Engineer: How does a binder grip exposed strands where backbone groups need hydrogen bonds and nonpolar side chains need cover, with charged loops close by? That is the problem at this site on a UrcA family protein from Microvirga.

The target sequence is: MMFRAVAATCLLLAAGHAIAAPEKPKPASALVITNAREVPATDVAIGANGRTVRVTKPLASQAKTTLKLPKMPGCVVAIAANFADQSSVQMDEFDVCKDRTIRFTD

The starting minibinder, of 82 residues, is: GEEEEDEEVELIFTFAEAEKEGGKLLAVSVRPKNDPDRPQISGHFSFYGKSEEERDAAVEARKKKLKSMTFRELREYFRRLQ

The predicted pose of the binder on its target:
């Protein structure tokens, strides 16, 4: 049975170096935040690089706003919102190198 | 079980959608109907799929499952997701 030796010698690494698809080179400088819910967003905040940036007034139903982001070494922000019906949203890992819009819906 | 965890709840669903990745996050807030001073619990779920229709179907299935659960079941379910 010596003819059935499996020559699986090179498992060494098709290490997927081509998969380093960093979206880091172009993080957005601003987010567009749309409240498509029927209730106002009473507080909207972005956590980025140890800073918190807030929308300055409640974001009415069907309204949108543009929130300038701080300069960041990376792509990840946290987004939090509270709404008038006492509900909330928390997104801990939003990638601003891939997306620059967030829409809240019912 | 604890009596407070079997009480009726209100579920409030909110979605957050990103444009380019086609991702959709479902956030759910659970409010006990009998004790407005008790802290709400919450959880969130991310969805990916091959199409918007498939992603929307998965979202609806998740909402249906959550609507069938008591406060106690929801608390334990969200704890396990961490």
């Amino acid at each position: 049975m010596m003819f059935r030796a499996v020559a699986a010698t090179c498992l060494l690494l098709a290490a997927g170096h081509a998969i380093a698809a960093p979206e880091k080179p172009k993080p957005a400088s601003a987010l567009v935040i749309t409240n498509a819910r029927e209730v106002p967003a009473t507080d909207v905040a972005i956590g980025a690089n140890g800073r918190t940036v807030r929308v300055t007034k409640p974001l009415a139903s069907q309204a949108k706003t543009t929130l300038k982001l701080p300069k960041m070494p990376g792509c990840v922000v946290a987004i939090a919102a509270n709404f008038a019906d006492q509900s909330s949203v928390q997104m801990d890992e939003f990638d601003v190198c891939k997306d620059r819009t967030i829409r809240f819906t019912d | 079980g604890e009596e407070e965890e079997d009480e009726e709840v209100e579920l409030i669903f909110t979605f957050a959608e990103a444009e380019k990745e086609g991702g959709k996050l479902l956030a759910v807030s659970v409010r006990p109907k009998n004790d407005p001073d008790r802290p709400q619990i919450s959880g969130h779920f991310s969805f990916y799929g091959k199409s918007e229709e498939e992603r929307d179907a998965a979202v609806e299935a998740r909402k249906k499952k959550l609507k069938s659960m008591t406060f106690r079941e929801l608390r334990e379910y969200f704890r396990r997701l961490q």

Analyst: Every structure here is model-generated, and the effects on binding are predicted from those interfaces rather than measured. The binder's first strand pairs with the target, its Phe15 and Glu17 bonding backbone to backbone with target Thr105 and Arg103. Binder Thr14, Ala16 and Ala18, with Leu25 and Ala27 on the second strand, cover a nonpolar patch of target Phe83, Val89, Met91, Phe94 and Phe104.

Engineer: What does Glu19→Ser + Ala27→Gly + Ser29→Glu do to the binder?

Analyst: It is predicted to be severely damaging. Originally, binder Glu19 hydrogen-bonds to target Asp99 and Thr101, while binder Ala27 and Ser29 meet the target's Ser87 to Val89 stretch. The variant cannot be placed reliably. Glycine may loosen the strand, or glutamate may crowd its neighbours, but neither is tested alone.

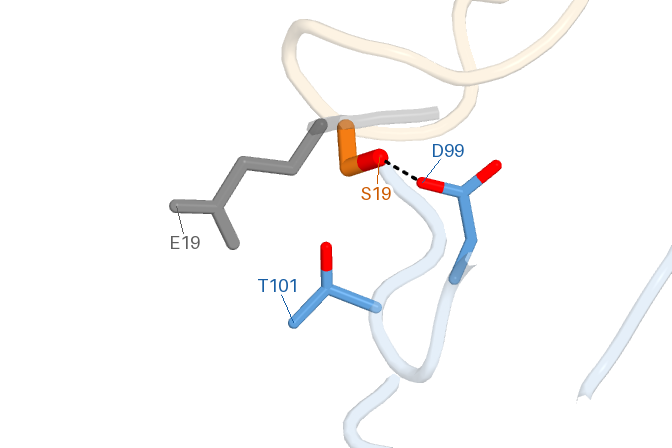
Binder Glu19→Ser beside target Asp99 and Thr101, with the old side chain gray, the new one orange and target residues blue. These views use one predicted model apiece and draw its polar contacts as dashes; the text counts only contacts that most of the models share.

Engineer: And Ile12→His + Glu19→Ser?

Analyst: That is a far poorer predicted binder than the start, with no dependable bound arrangement. Binder Ile12, on the first strand, had rested against target Ser87. A polar ring might fit there less well, though this trial cannot separate the mutations.

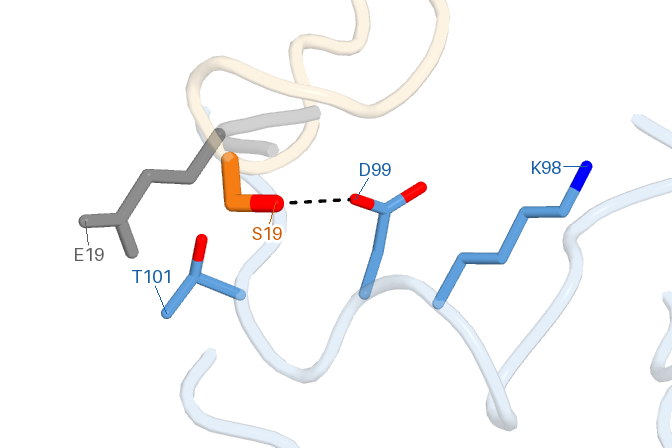
Binder Glu19→Ser with target Lys98, Asp99 and Thr101.

Engineer: What about Glu19→Asp alone?

Analyst: It is predicted to be neutral. Aspartate trades the earlier hydrogen bonds for one to the backbone of target Arg100 and lies against target Asp99 and Thr101. It sits near the like charge of Asp99, while binder Lys20 loses a similar encounter with target Arg100. These changes may cancel, and the start remains the working design.

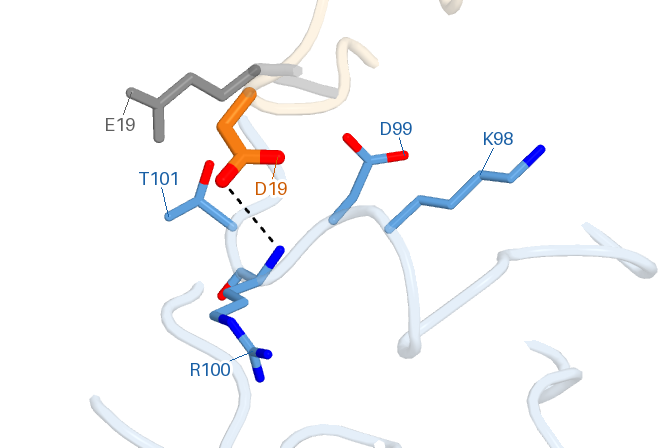
Binder Glu19→Asp with target Lys98, Asp99, Arg100 and Thr101.

Engineer: How does Thr14→Arg + Gln40→Lys fare?

Analyst: The modelled interaction gets much weaker, and the binder's placement becomes uncertain. Binder Thr14 had hydrogen-bonded to target Arg37 and touched target Phe83 and Val89, while binder loop residue Gln40 bonded to the backbone of target Gln86. A long cation beside Arg37 plausibly brings both crowding and repulsion.

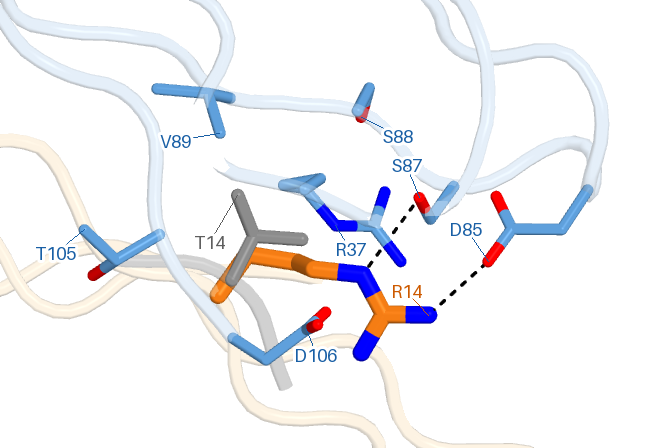
Binder Thr14→Arg amid target residues including Arg37, Ser87 and Val89.

Engineer: And Glu19→Ser + Glu21→Gly?

Analyst: The pair is predicted to be tolerated, with no gain, and is not kept. Serine preserves the hydrogen bond to target Thr101, while glycine gives up the binder loop's contacts with target Lys98 and Asp99. Those seem dispensable, and the earlier losses involving Ser19 probably owe more to its companion mutations.

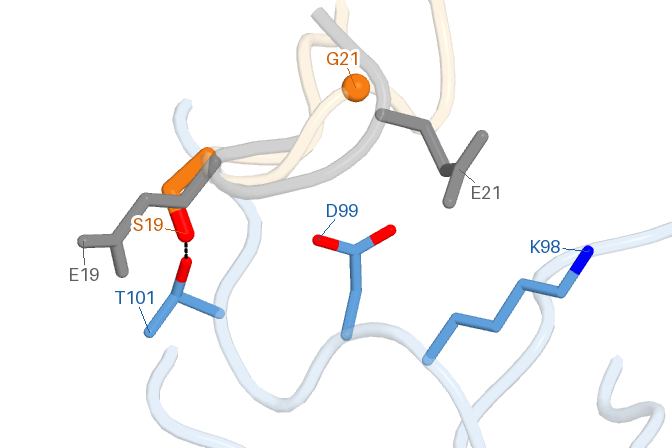
Binder Glu19→Ser + Glu21→Gly near target Lys98, Asp99 and Thr101.

Engineer: What happens with Thr14→Lys + Phe15→Thr + Ser29→Glu?

Analyst: It comes out far behind in the prediction, without a trustworthy complex. A positive charge again replaces the threonine beside target Arg37, the ring that lay on target Thr105 and Asp106 disappears, and a larger acid replaces the serine by target Ser88. Any of these could contribute.

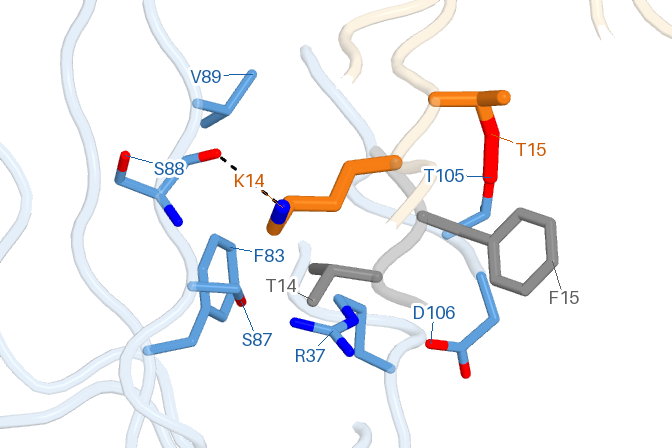
Binder Thr14→Lys + Phe15→Thr with target residues including Arg37, Phe83, Thr105 and Asp106.

Engineer: And Glu21→Pro + Pro39→Ser + His44→Ile?

Analyst: This is predicted to be strongly deleterious, and no convincing binding geometry emerges. Binder Glu21 had contacted target Lys98 and Asp99, binder Pro39 had no lasting partner, and His44, on the binder's third strand, only grazed target Gln90. Since glycine is tolerated at 21, lost contacts explain little. Adding and removing prolines may reshape the loops.

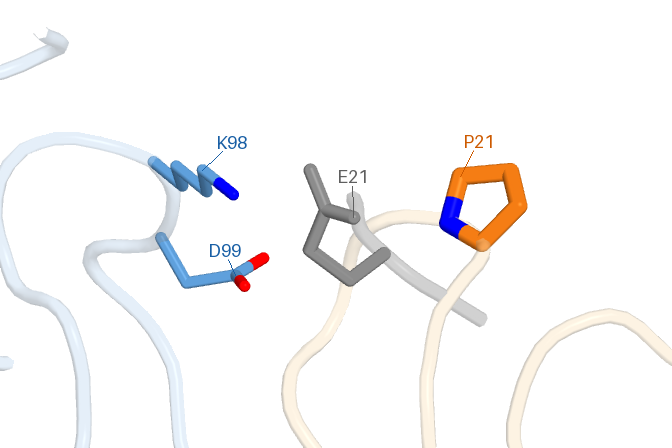
Binder Glu21→Pro, overlaid on the earlier pose, near target Lys98 and Asp99.

Engineer: What of Ala16→Asp + Gln40→Ser?

Analyst: It is a much poorer predicted binder, too uncertain in position to show new contacts. The methyl group of binder Ala16 had nestled against target Met91 and Phe104. Burying a carboxylate there would probably be costly, although shortening binder Gln40 may also matter.

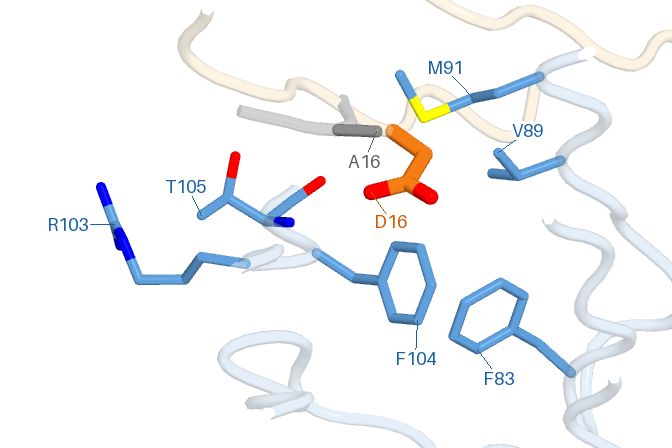
Binder Ala16→Asp, overlaid on the earlier pose, with target residues including Val89, Met91 and Phe104.

Engineer: And Glu17→Pro by itself?

Analyst: The modelled interaction gets far weaker, with no reliable placement. Binder Glu17 had paired its backbone with target Arg103. Proline lacks an amide hydrogen and restricts backbone angles, so it likely breaks the strand pairing.

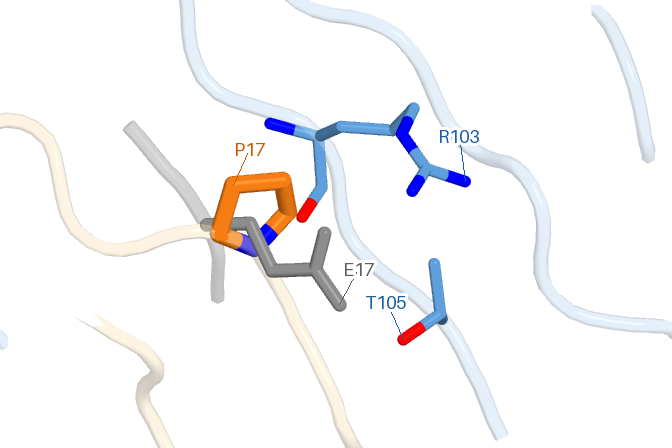
Binder Glu17→Pro, overlaid on the earlier pose, beside target Arg103 and Thr105.

Engineer: How about His44→Asn + Arg62→Met?

Analyst: That is predicted to be advantageous and becomes the working design. Where histidine only brushed target Gln90, binder Asn44 sits against it and hydrogen-bonds to its backbone, though binder Gln40 loses its bond to target Gln86. A compact amide suits an exposed strand edge, which may explain the gain. Binder position 62, in the first helix, has no stable target contact either way, but an indirect contribution remains possible.

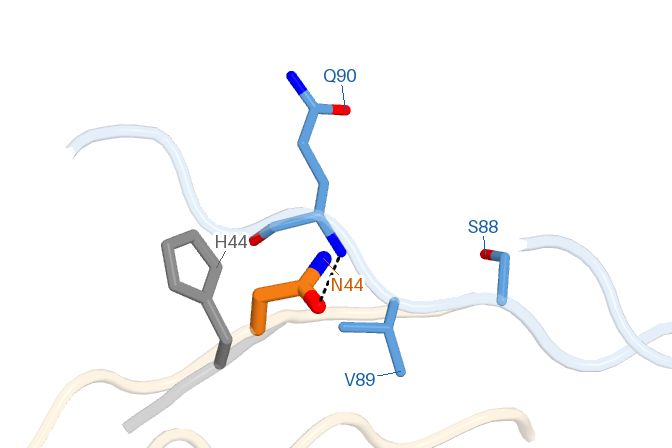
Binder His44→Asn with target Ser88, Val89 and Gln90.

Engineer: What does Glu19→Tyr do on that background?

Analyst: It comes out behind in the prediction. In the working design, binder Glu19 pairs with the backbone of target Thr101 and also bonds to that residue through a side chain. Tyrosine instead leans on Thr101 and makes a backbone hydrogen bond to target Asp99. A new salt bridge from binder Glu17 to target Arg103 apparently fails to compensate.

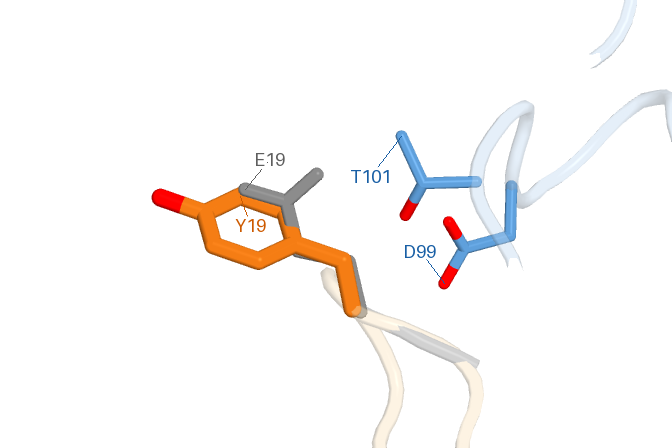
Binder Glu19→Tyr beside target Asp99 and Thr101.

Engineer: And Phe15→Leu + Ala16→Lys + Glu17→Tyr?

Analyst: Together they are predicted to be very damaging, leaving no credible docking. This rewrites the segment paired with target Arg103 and Thr105. Binder Ala16 had faced target Ile102 and Phe104, so a bulky charge there is a reasonable suspect, echoing the aspartate trial without isolating the cause.

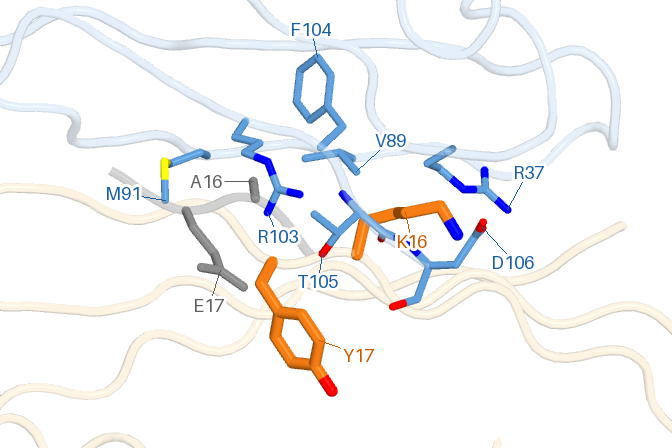
Binder Ala16→Lys + Glu17→Tyr, overlaid on the earlier pose, with target residues including Arg103, Phe104 and Thr105.

Engineer: What about Thr14→Val + Glu76→Arg?

Analyst: It comes out level in the prediction and is not adopted. Valine loses the hydrogen bond to target Arg37 but still fits against target Arg37, Phe83 and Val89. Binder position 76, in the second helix, makes no persistent contact. A compact, branched shape therefore seems more important at 14 than the hydroxyl.

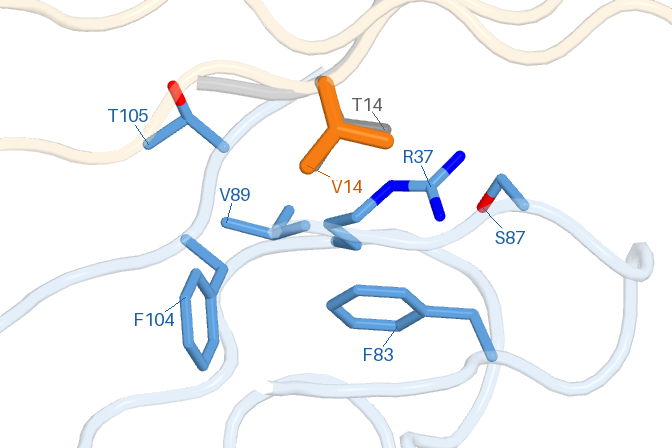
Binder Thr14→Val with target residues including Arg37, Phe83 and Val89.

Engineer: And Phe13→Ser?

Analyst: This mutation is predicted to be beneficial and is carried forward. Both side chains, on the first strand, only skim the target, so their contacts do not explain it. The binder shifts, however: its Thr14 gains a hydrogen bond to target Ser87, and its Phe15 and Ala16 settle against target Thr105 and Val89, respectively. Some contacts with target Asp99 and Thr101 disappear. Removing the ring may let the strand seat better.

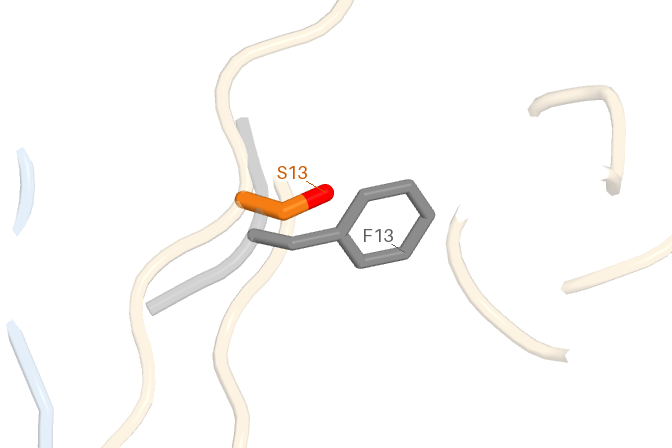
Binder Phe13→Ser, with no target residue near enough to draw.

Engineer: How does Glu19→Lys compare?

Analyst: The charge reversal is predicted to be neutral and is left out. Either residue makes only glancing contact with target Phe94, Asp99 and Thr101, so charge seems to matter little in this pose. Binder Lys20 regains a backbone hydrogen bond to target Asp99 without evident benefit.

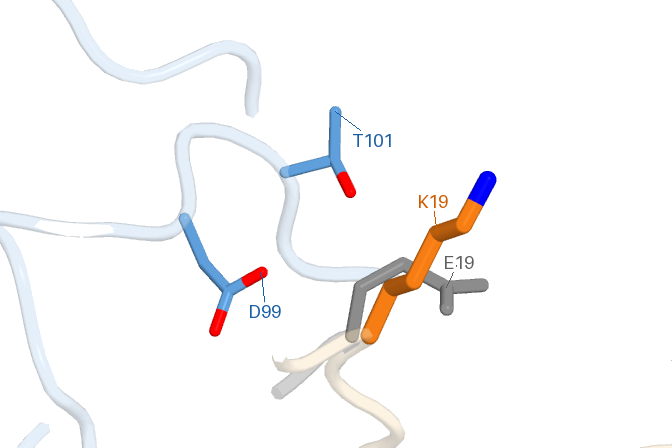
Binder Glu19→Lys near target Asp99 and Thr101, with the old binder overlaid on the new pose.

Engineer: And Glu19→Asp + Gly43→His + Ser46→Lys?

Analyst: The modelled interaction gets stronger, and all three enter the working design. Binder Lys46, on the third strand, forms a salt bridge with target Glu93, where serine had no steady partner. Binder Asp19 remains marginal, and His43, like the glycine before it, makes no lasting contact. The charge pair is a plausible explanation, but no trial isolates it.

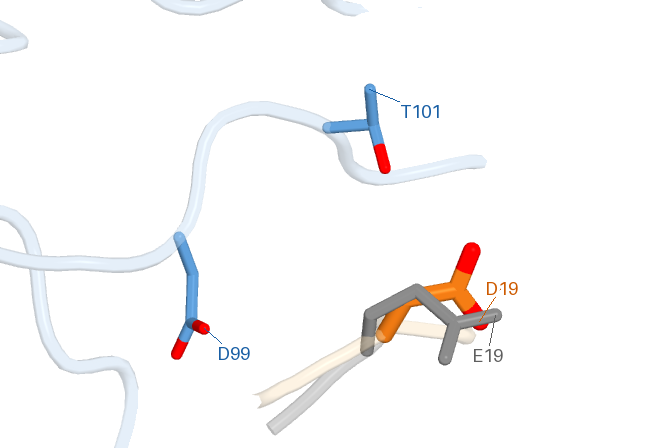
Binder Glu19→Asp beside target Asp99 and Thr101.

Engineer: What comes of Pro36→Val + Gln40→Phe?

Analyst: It is a poorer predicted binder. Binder Gln40 by now hydrogen-bonds to both the backbone and side chain of target Ser88. The phenyl ring cannot replace those bonds and hardly reaches that residue, while binder Val36 gains only a faint touch on target Gln86. Lost polar contacts, a looser loop without proline, or both could be responsible.

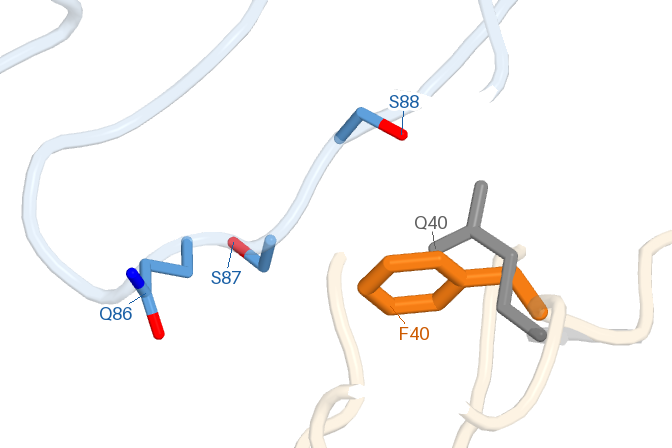
Binder Gln40→Phe near target Gln86, Ser87 and Ser88, with the old binder overlaid on the new pose.

Engineer: And Ile12→His + Phe15→Tyr + Leu25→Lys?

Analyst: That is predicted to be highly deleterious. Binder His12 keeps isoleucine's contact with target Asp85. Binder Tyr15 retains the backbone pairing but loses the packing against target Thr105 and Asp106. Binder Lys25 bonds to the backbone of target Glu93, abandoning leucine's contact with target Met91, and binder Arg31 and Gln40 lose bonds to the target backbone. Uncovering nonpolar surface may be part of the cost.

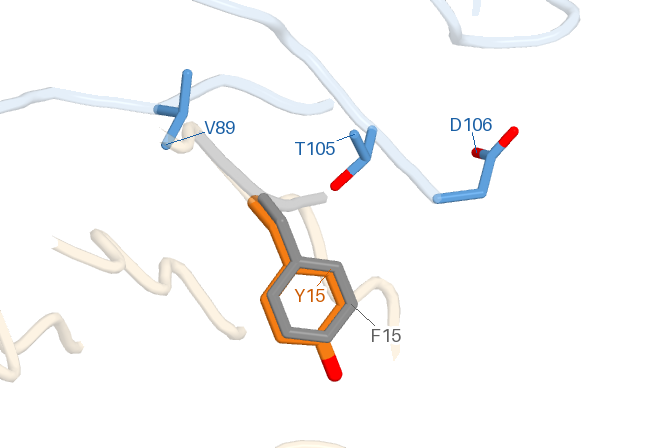
Binder Phe15→Tyr with target Val89, Thr105 and Asp106.

Engineer: Which design is best overall?

Analyst: The one carrying Phe13→Ser + Glu19→Asp + Gly43→His + His44→Asn + Ser46→Lys + Arg62→Met. It is a far better predicted binder than the start, with a confidently modelled interface.

Its sequence is: GEEEEDEEVELISTFAEADKEGGKLLAVSVRPKNDPDRPQISHNFKFYGKSEEERDAAVEAMKKKLKSMTFRELREYFRRLQ

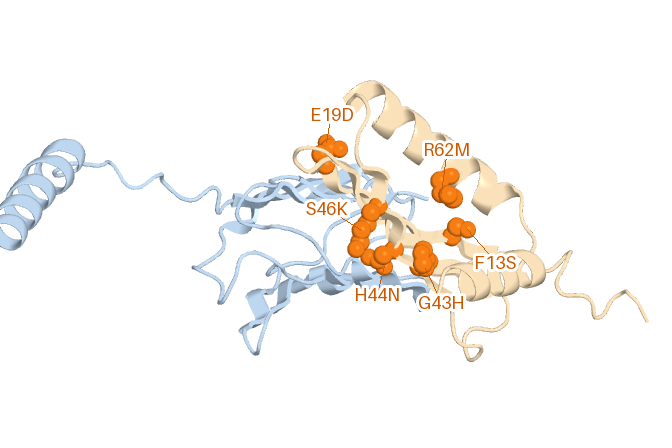
The whole final complex, with the target pale blue, the binder pale orange and side chains that differ from the start as orange spheres.

Engineer: So what does this target want from a binder?

Analyst: The predictions favor an unbroken strand pairing binder positions 15 and 17 with target Thr105 and Arg103. Over the nonpolar patch, they favor compact threonine or valine at binder position 14, and the best design keeps alanines at 16, 18 and 27 and leucine at 25. Small serine is preferred to phenylalanine at 13.

Along the target's Asp85 to Glu93 stretch, the favored design offers polar partners: binder Ser29, Arg31, Gln40 and Asn44 bond to the target backbone, and binder Lys46 meets target Glu93. Binder position 19 accepts several polar residues, though tyrosine fares worse.

The predictions argue against proline at 17. Less certainly, because the mutations come in groups, they also disfavor long cations at 14, charges at 16 or 25, glutamate at 29 and a nonpolar ring at 40.